# Fitting an antibody to the helices of a glyoxalase

The surface this antibody covered was mostly helical, with aromatic and aliphatic side chains set among polar and charged ones, plus a few loop residues. It belonged to a glyoxalase from Bacteroidota, possibly just one domain of the protein.

Target sequence: MSAQTEKATDSLALIRNYLLDIQKAVNTKQPQKHKVAKLDSLIRLATKQQAVFERNLSPVLKNKREVVAMESSLNFILQSMVLYKTGIKNSQSRSAHAETLYLNKNISILANKITYYCKTAK

Starting antibody Fv: VH: EVQLVQSGAEVKEPGSSVKVSCKASGGTFSKSVISWVRQAPGQGLEWMGVIFLLFGIANYAQKFQGRVTITADESTTTVYMELSSLRSDDTALYYCARGEGPGDDFFFPPTYFDPWGQGTLVTVSS VL: AIRMTQSPSSLSASVGDRVTITCRASQSIFRLLNWYQQKPGKAPKVLIYGAYLVPSGVPSRFSGSGSGTDFTLTISRLQPEDFATYYCQQTFLLEYSFGGGTKVEIK

Co-folded model of the target and the binder:
């Protein structure tokens, strides 16, 4: 396994961990201010690793539909954190519950795709 | 096959509001992602906003924040775009477009938009 | 918001020519960029997604390249039906902004 491929796989593994921590933060009872601060930190960390993944993506893999889907899903989850924070602030209780379920589903799907990708990239 | 059919052309006075409808047929409406895009005469495409129907979450271009509202009615499978405080430079062809994802098992955001509605001409008299 | 700058704004070319259109993003969008074709009186139609990927039914003469901030759409052998305006669109942010368009006229 090349050093470039190892860096790409390592960055995805970190992203998966940050996404699972986001999922935990979303589902955990805690003051809204602390939840928002935790999510902001995790979003920044995931974004940094997304850049590492992109820089280390091989020419063979960069055109794969699965890779584009993963990048698109990650961006959606990160940008949806802004919408989630706005929903909490605006006290949209039913909407906030639906947003949480939607985010959980998207995080779980992406985490599974990353796991599969990391296993098959070796 | 998914089809998007929009309401007919409208002529509006400055300062009024317009509400354009976009009726979806085919596909699964409740999971749809619908964008609104306008095109002034002789101009390019301008993205206005999106609604993620599964949870009713909308996001708008900063330029239109406070003037645009995108809503949906699941019982009629129709999405609406309302633009208020109309000005003459709001004269444009308004499109709705449905997001397309990478696969059948995903609740992923759209990778691109296809299909598009036929467009609704809104003319704001000067 | 991400500003998308297309160039040129218009061009004239002959059937058979190789045509290149560029799109520049105001910040990195990785490869999350689409290209659309719009013919007069019609709604836009997707040609390229993810900077490189071609949906089913799109002719092989259309290709995309680029990543980060600089992207290119290439038509390898221009056909009469390719007379249209082309738009790039970023999908990195949930503000799905478009470039200003490039009108391709057949000379």
């Amino acid at each position: 396994m090349s050093a470039q491929t190892e860096k790409a796989t390592d960055s995805l593994a970190l992203i998966r961990n940050y996404l699972l921590d986001i999922q935990k933060a979303v589902n955990t009872k805690q003051p809204q201010k602390h939840k928002v601060a935790k999510l902001d930190s995790l979003i920044r960390l995931a974004t940094k690793q997304q850049a590492v993944f992109e820089r280390n993506l091989s020419p063979v893999l960069k055109n794969k539909r699965e890779v584009v889907a993963m990048e698109s899903s990650l961006n959606f989850i990160l940008q949806s954190m802004v919408l989630y924070k706005t929903g909490i602030k605006n006290s949209q209780s039913r909407s906030a519950h639906a947003e949480t379920l939607y985010l959980n589903k998207n995080i779980s799907i992406l985490a599974n795709k990353i796991t599969y990708y990391c296993k098959t990239a070796k | 096959e998914v089809q998007l059919v929009q309401s007919g052309a409208e002529v509006k006075e400055p300062g009024s509001s317009v509400k354009v409808s976009c009726k979806a047929s085919g596909g699964t409406f409740s999971k749809s992602v619908i964008s609104w895009v306008r095109q002034a005469p002789g101009q390019g495409l301008e993205w206005m906003g999106v609604i993620f129907l599964l949870f009713g979450i909308a996001n708008y271009a900063q330029k239109f924040q406070g003037r645009v509202t995108i809503t949906a009615d699941e019982s009629t499978t129709t999405v609406y775009m309302e633009l208020s405080s109309l000005r003459s430079d709001d004269t444009a062809l308004y499109y709705c477009a449905r997001g397309e994802g990478p696969g059948d098992d995903f609740f992923f955001p759209p990778t691109y938009f296809d299909p598009w509605g036929q467009g609704t001409l809104v003319t704001v008299s000067s | 918001a991400i500003r998308m700058t297309q160039s040129p704004s218009s061009l004239s070319a002959s059937v058979g020519d190789r045509v290149t259109i560029t799109c520049r993003a105001s910040q990195s969008i990785f490869r999350l960029l689409n290209w659309y074709q719009q013919k007069p009186g019609k709604a836009p139609k997707v040609l390229i997604y993810g900077a490189y990927l071609v949906p089913s039914g799109v002719p092989s003469r259309f290709s995309g390249s680029g990543s980060g901030t600089d992207f290119t759409l290439t038509i390898s052998r221009l056909q009469p039906e390719d007379f249209a305006t082309y738009y790039c669109q970023q999908t990195f942010l949930l503000e799905y902004s478009f470039g200003g368009g490039t009108k391709v006229e057949i000379k």

Every effect reported here was judged from a predicted interface, so structures and outcomes alike were computed, not measured. Each mutant was built on and compared with the best design so far, the working design. Binder residues are marked VH or VL, unmarked residues are the target's, and numbering is sequential along each chain.

## Mutant 1

When it came to VL p.Phe30Tyr, p.Arg31Lys, p.Leu53Tyr and p.Leu93Phe, predicted binding got far worse. VL Arg31 had formed salt bridges with both Glu54 and Glu71, which lysine's smaller charged tip might struggle to span. The mutant could not be placed reliably on the target, so that remained a guess.

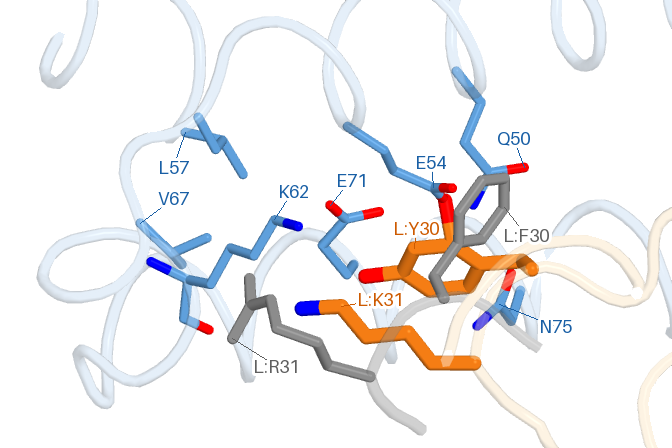
VL p.Arg31Lys and p.Phe30Tyr near Gln50, Glu54 and Glu71, with old side chains gray, new ones orange and target residues blue. The close-ups each come from a single predicted structure, whose polar contacts are dashed; a bond that most other predictions lack is treated as absent in the text.

## Mutant 2

The mutant with VH p.Gly103Leu and VL p.Leu93Ile was predicted to bind far more weakly than the working design. VH Leu103 reached Ala69, where glycine had made no lasting contact, and VL Ile93 still only grazed Gln79. Losses elsewhere, between VH Ile57 and Glu99 and between VL Leu94 and Gln79, may have outweighed the gain.

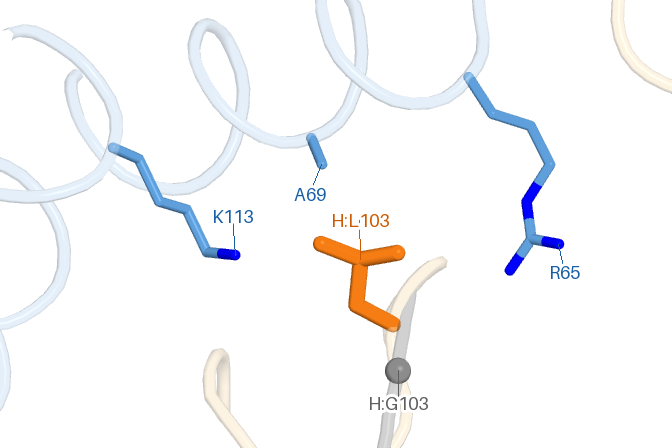
VH p.Gly103Leu with Arg65, Ala69 and Lys113.

## Mutant 3

Introduced into the binder, VH p.Gly101Leu and p.Phe106Leu gave a severely compromised predicted affinity. VH Phe106 had rested against Ile109, whereas neither leucine held on to the target. Removing that hydrophobic pairing plausibly hurt, although other contacts also moved.

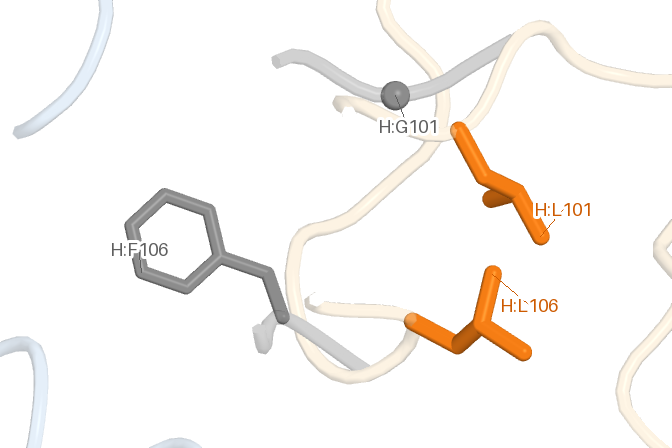
VH p.Phe106Leu and p.Gly101Leu, with the old binder laid onto the new pose.

## Mutant 4

Following VH p.Phe55Pro and VL p.Phe92Thr, modelled binding was greatly reduced. VH Pro55 kept Ala98 and Tyr102 but lost Glu99, while VL Thr92 only brushed Asn75, against which the phenylalanine had lain. Both swaps removed broad rings, probably burying less surface, and VL Arg31 also lost its salt bridge to Glu54.

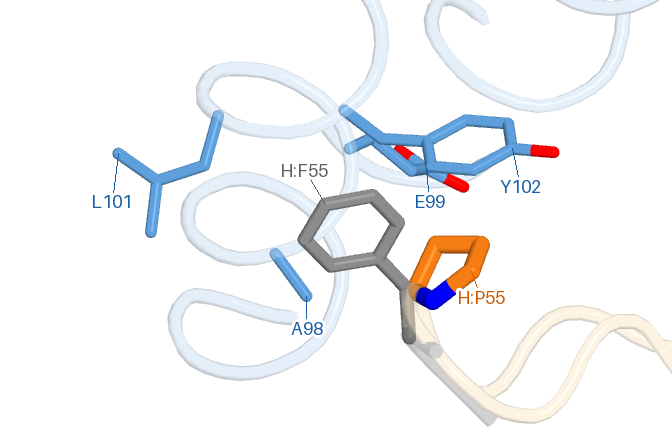
VH p.Phe55Pro beside Ala98, Glu99 and Tyr102.

## Mutant 5

Introducing VL p.Tyr49His and p.Leu93Phe sharply decreased the predicted affinity. The framework residue VL Tyr49 had covered Val68, a job that might suit a smaller, more polar histidine less well. With no trustworthy binding pose, the new contacts were unknown.

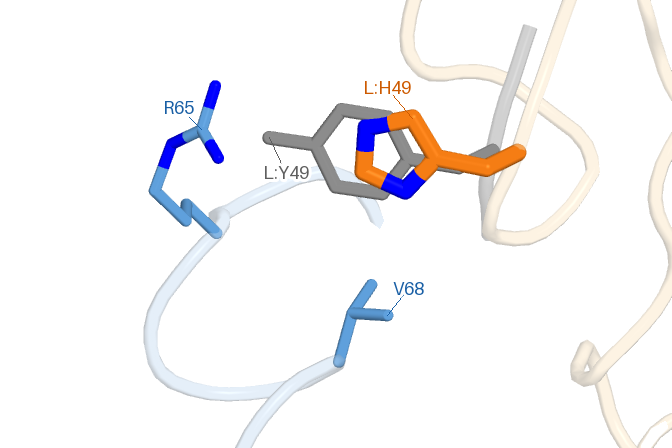
VL p.Tyr49His near Arg65 and Val68.

## Mutant 6

As for VH p.Phe108Ile with VL p.Phe30Asn, p.Arg31Glu and p.Tyr52Asp, predicted binding got much worse. The mutant's placement was uncertain, but a glutamate replacing VL Arg31 would be expected to repel Glu54 and Glu71. Gone too were the rings of VL Phe30, which had covered Gln50, Ala51 and Glu54, and VL Tyr52, which had met Lys62 and Asn63.

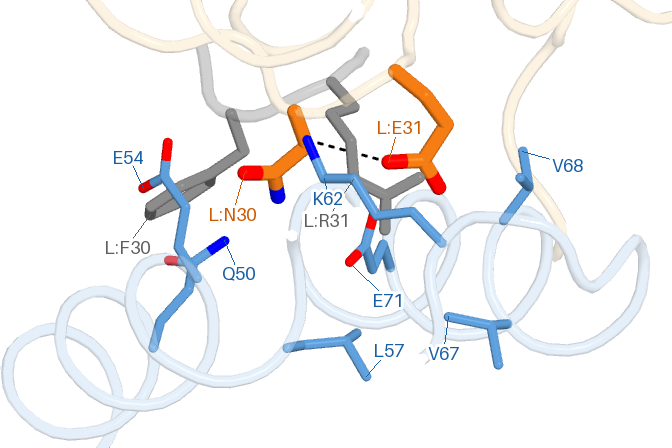
VL p.Arg31Glu and p.Phe30Asn with Gln50, Glu54, Lys62 and Glu71.

## Mutant 7

Set against the working design, the mutant with VH p.Leu54Ile and p.Thr111Asp was predicted to bind tighter. VH Ile54 met Tyr102 as leucine had, and VH Asp111 gave up a glancing contact with Val68, so neither site explained the gain. A shift in pose may have helped: VH Phe52 picked up Gln79 and Leu83, and VH Phe55 reached Ser80. Both swaps were carried forward.

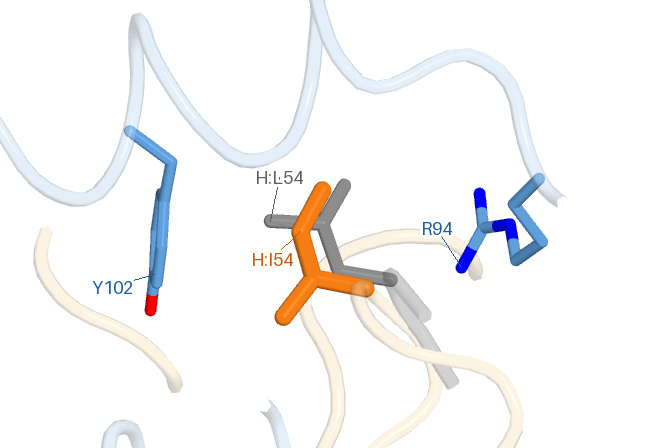
VH p.Leu54Ile near Arg94 and Tyr102, with the old binder laid onto the new pose.

## Mutant 8

Once in the binder, VL p.Leu53Tyr and p.Leu93Thr gave a far lower computed affinity. VL Tyr53 added hydrogen bonds to the backbone of Asn63, Lys64 and Arg65. However, VL Leu93 had touched Leu78 and bonded through its own backbone to Asn75 and Gln79, and threonine merely skimmed Gln79. New hydrogen bonds apparently did not make up for those lost.

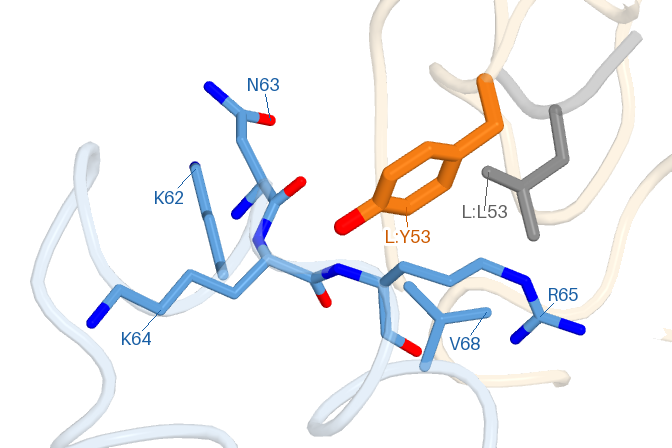
VL p.Leu53Tyr with Asn63, Lys64, Arg65 and Val68.

## Mutant 9

After VH p.Phe55Ser, p.Asn59Ser and p.Phe106Leu plus VL p.Phe30Tyr, predicted binding was heavily reduced. VH Phe55 had spanned Ser80, Leu83, Glu99 and Tyr102, but the small, polar serine kept only Tyr102. VH Leu106 lost Lys113, VH Ser59 had no steady partner, and VL Tyr30 traded Ala51 for Glu54. The two missing VH rings seemed the likeliest cause.

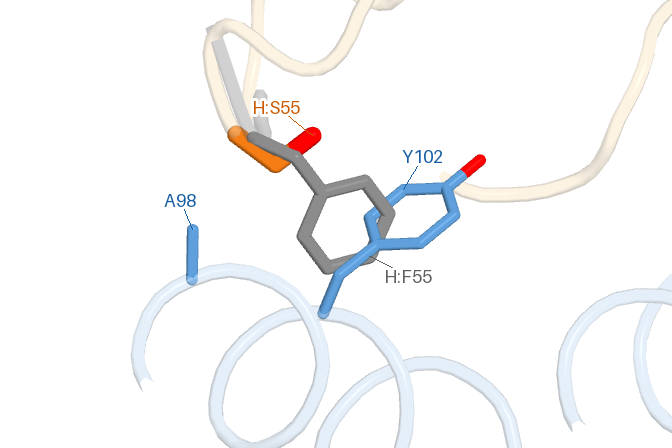
VH p.Phe55Ser near Ala98 and Tyr102, with the old binder superposed on the new pose.

## Mutant 10

Putting VH p.Phe52Gly and p.Gly101Asp into the binder greatly decreased its modelled affinity. VH Phe52 had nestled against Phe76, Gln79 and Leu83, and glycine offered no side chain to cover this largely hydrophobic patch. VH Asp101 found no partner. The pose shifted, and a new salt bridge from VH Asp111 to Arg65 seemed poor compensation.

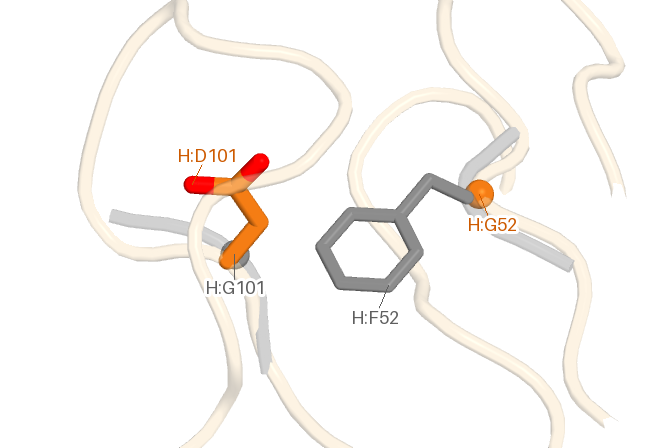
VH p.Phe52Gly and p.Gly101Asp, with the old binder laid onto the new pose.

## Mutant 11

When it came to VH p.Ile57Arg, p.Glu100Arg and p.Pro102Ile with VL p.Phe92Tyr, predicted binding got better. VH Ile57 had simply leaned on Leu83 and Thr86. Arginine lay along Leu83 and Gly87, hydrogen bonded to the Leu83 backbone and formed a salt bridge with Glu99, using both its long stem and its charge.

VH Ile102 met Val68 instead of Phe76 and Tyr102, while VH Arg100 and VL Tyr92 made little or no contact. VH Arg57 offered the most visible explanation but was not tested alone. All four swaps were kept.

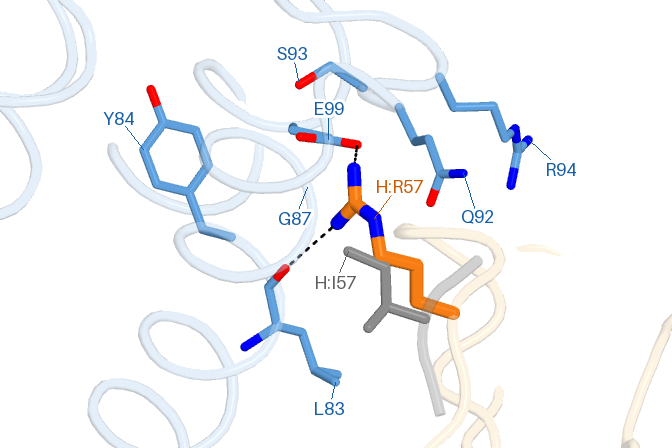
VH p.Ile57Arg with Leu83, Gly87 and Glu99.

## Mutant 12

The mutant carrying VH p.Leu53Pro, p.Arg57Ile and p.Gly103Asp plus VL p.Tyr52Ser was predicted to bind more weakly than the working design. VH Ile57 still touched Leu83 but lacked arginine's hydrogen bond and salt bridge. VL Ser52 bonded to Asn63 yet lost Lys64 and Val68. Either loss could have mattered, as could a shift in pose; the other two sites showed no change in contacts.

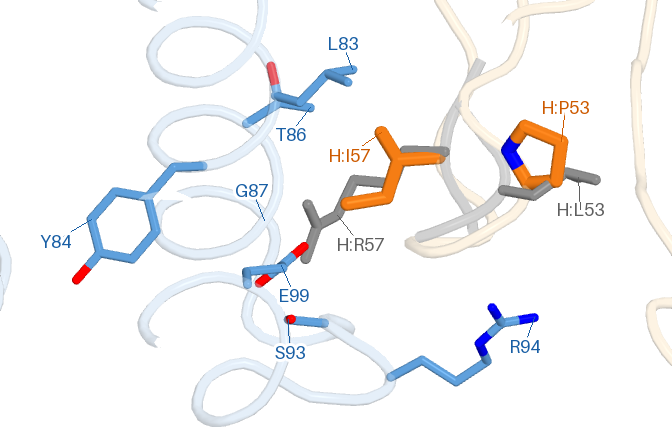
VH p.Arg57Ile and p.Leu53Pro with Leu83, Arg94 and Glu99.

## Mutant 13

Introduced together, VH p.Phe55Ile and p.Phe107Asp gave a predicted affinity that was roughly conserved. VH Ile55 lost Tyr102 but retained Ser80, Leu83, Glu99 and Leu103, suggesting that hydrophobic bulk could do much of the ring's work. VH Asp107 left Tyr102, Lys105, Asn106 and Ile109, and its backbone bonded to Arg65. Opposing effects may have cancelled, and neither swap was adopted here.

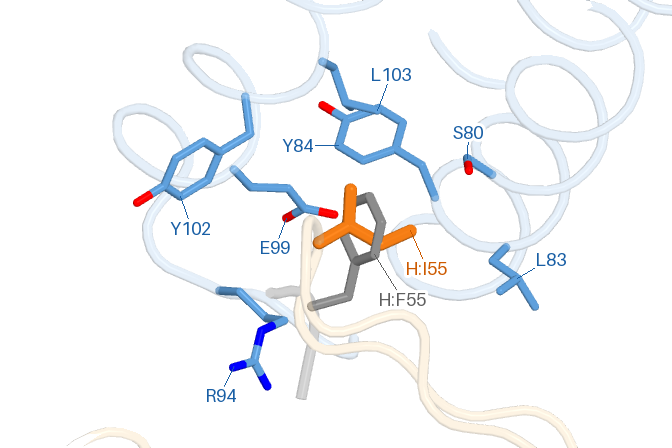
VH p.Phe55Ile among Ser80, Leu83, Glu99, Tyr102 and Leu103.

## Mutant 14

Following VH p.Lys31Asn and p.Phe107Asp, modelled binding was enhanced. Where lysine had no steady partner, VH Asn31 lay against Tyr102 and hydrogen bonded to it. VH Asp107 again gave up the ring's packing, this time forming a salt bridge with Arg65, while VH Val33 and VH Ile102 gained Phe76. Since the aspartate had also appeared in a mutant that made no headway, any benefit probably depended on its company. Both swaps joined the working design.

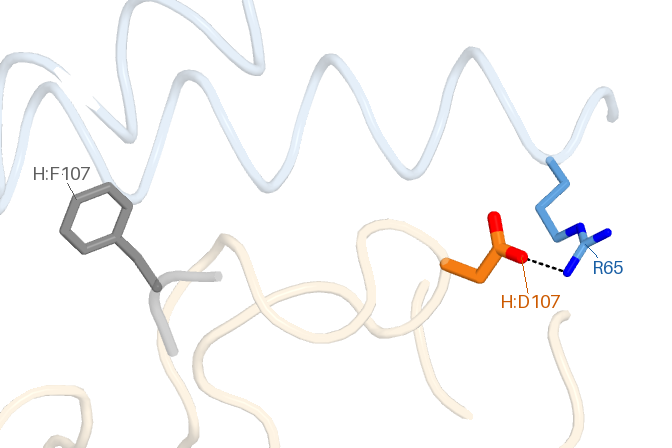
VH p.Phe107Asp and Arg65, with the old binder superposed on the new pose.

## Mutant 15

Introducing VH p.Ala58Arg and p.Phe106His steeply decreased the predicted affinity. VH Phe106 had by now spread across Ala69, Ser73, Ile109 and Lys113, whereas histidine managed only a bond from its backbone to Lys113. VH Arg58, like alanine, hardly reached Leu83. As with the earlier leucines at VH position 106, the result suggested a preference for a large nonpolar ring.

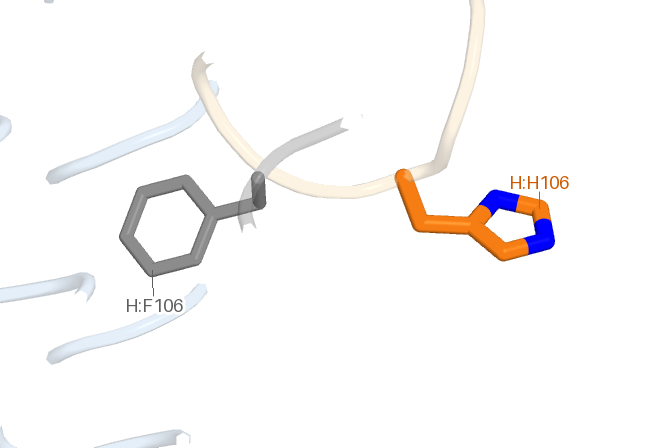
VH p.Phe106His, with the old binder laid onto the new pose.

## Mutant 16

With VH p.Pro110Lys and VL p.Leu93Gln, predicted binding got worse. Lysine lost the proline's contact with Phe76, and VL Gln93 lost the backbone hydrogen bonds to Asn75 and Gln79. Glutamine has the same backbone groups as leucine, so the swaps probably changed how the loop sat.

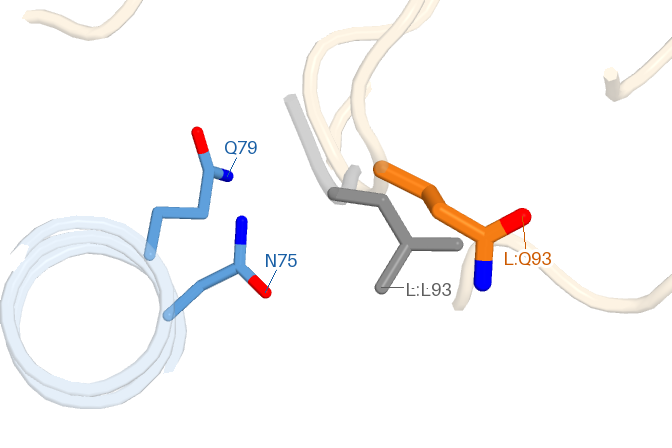
VL p.Leu93Gln beside Asn75 and Gln79.

## Mutant 17

Compared with the working design, the mutant with VH p.Phe52Tyr, p.Ile54Trp and p.Pro109Leu plus VL p.Tyr52Ser was predicted to bind far more weakly. VH Tyr52 kept Phe76 and Leu83 but lost Gln79 and Ser80, while VH Trp54 added Phe76, so the two larger side chains may have crowded the site. VH Leu109 lost a faint contact with Ser72, and VL Ser52 again let go of Lys64 and Val68.

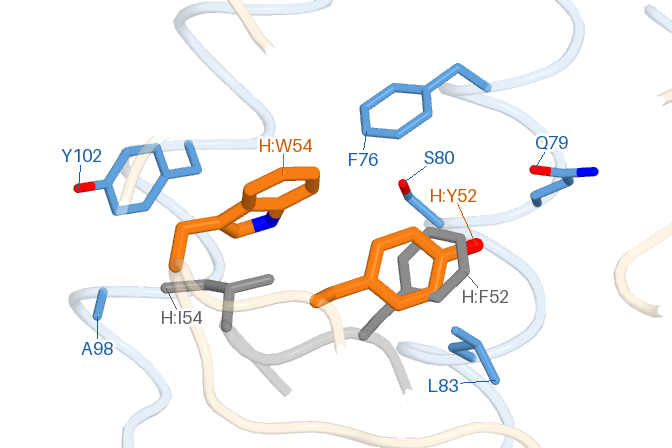
VH p.Phe52Tyr and p.Ile54Trp with Phe76, Gln79, Ser80, Leu83 and Tyr102.

## The best design and what the target favored

Mutant 14 was the best overall, with far better predicted binding than the start and a confidently modelled interface. It carried VH p.Lys31Asn, p.Leu54Ile, p.Ile57Arg, p.Glu100Arg, p.Pro102Ile, p.Phe107Asp and p.Thr111Asp, plus VL p.Phe92Tyr.

Final sequence: VH: EVQLVQSGAEVKEPGSSVKVSCKASGGTFSNSVISWVRQAPGQGLEWMGVIFLIFGRANYAQKFQGRVTITADESTTTVYMELSSLRSDDTALYYCARGRGIGDDFDFPPDYFDPWGQGTLVTVSS VL: AIRMTQSPSSLSASVGDRVTITCRASQSIFRLLNWYQQKPGKAPKVLIYGAYLVPSGVPSRFSGSGSGTDFTLTISRLQPEDFATYYCQQTYLLEYSFGGGTKVEIK

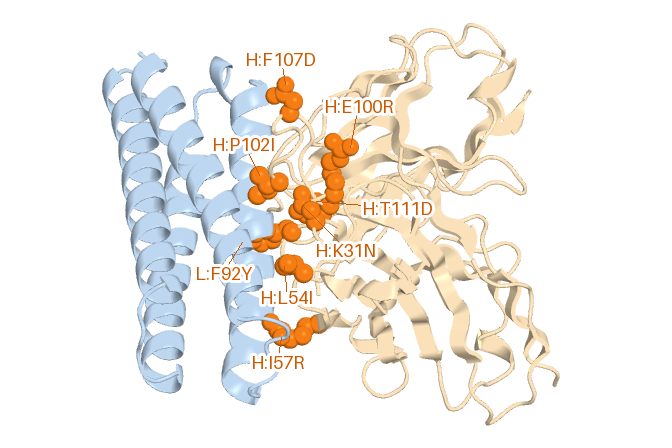
The final complex, with the target pale blue, the binder pale orange and side chains that differ from the start as orange spheres.

Because swaps always came in groups, preferences at single positions remained inferences. The predictions favored hydrophobic cover for the helices: VH Phe52 on Phe76 and Leu83, a bulky nonpolar residue at VH position 55 by Leu83 and Leu103, VH Ile102 on Phe76 and Ile77, and VH Phe106 on Ala69 and Ile109.

Around that core they favored complementary charges, with VH Arg57 facing Glu99, VH Asp107 facing Arg65, and VL Arg31 bridging Glu54 and Glu71. Hydrogen bonds completed the fit, from VH Asn31 to Tyr102, from VL Tyr52 to the backbone of Asn63 and Lys64, and from the VL Leu93 backbone to Asn75 and Gln79.

The predictions went against designs that replaced VH Phe52, VH Phe106, VL Phe30, VL Arg31, VL Tyr52 or VL Leu93, even with similar residues, or that put a small side chain at VH position 55.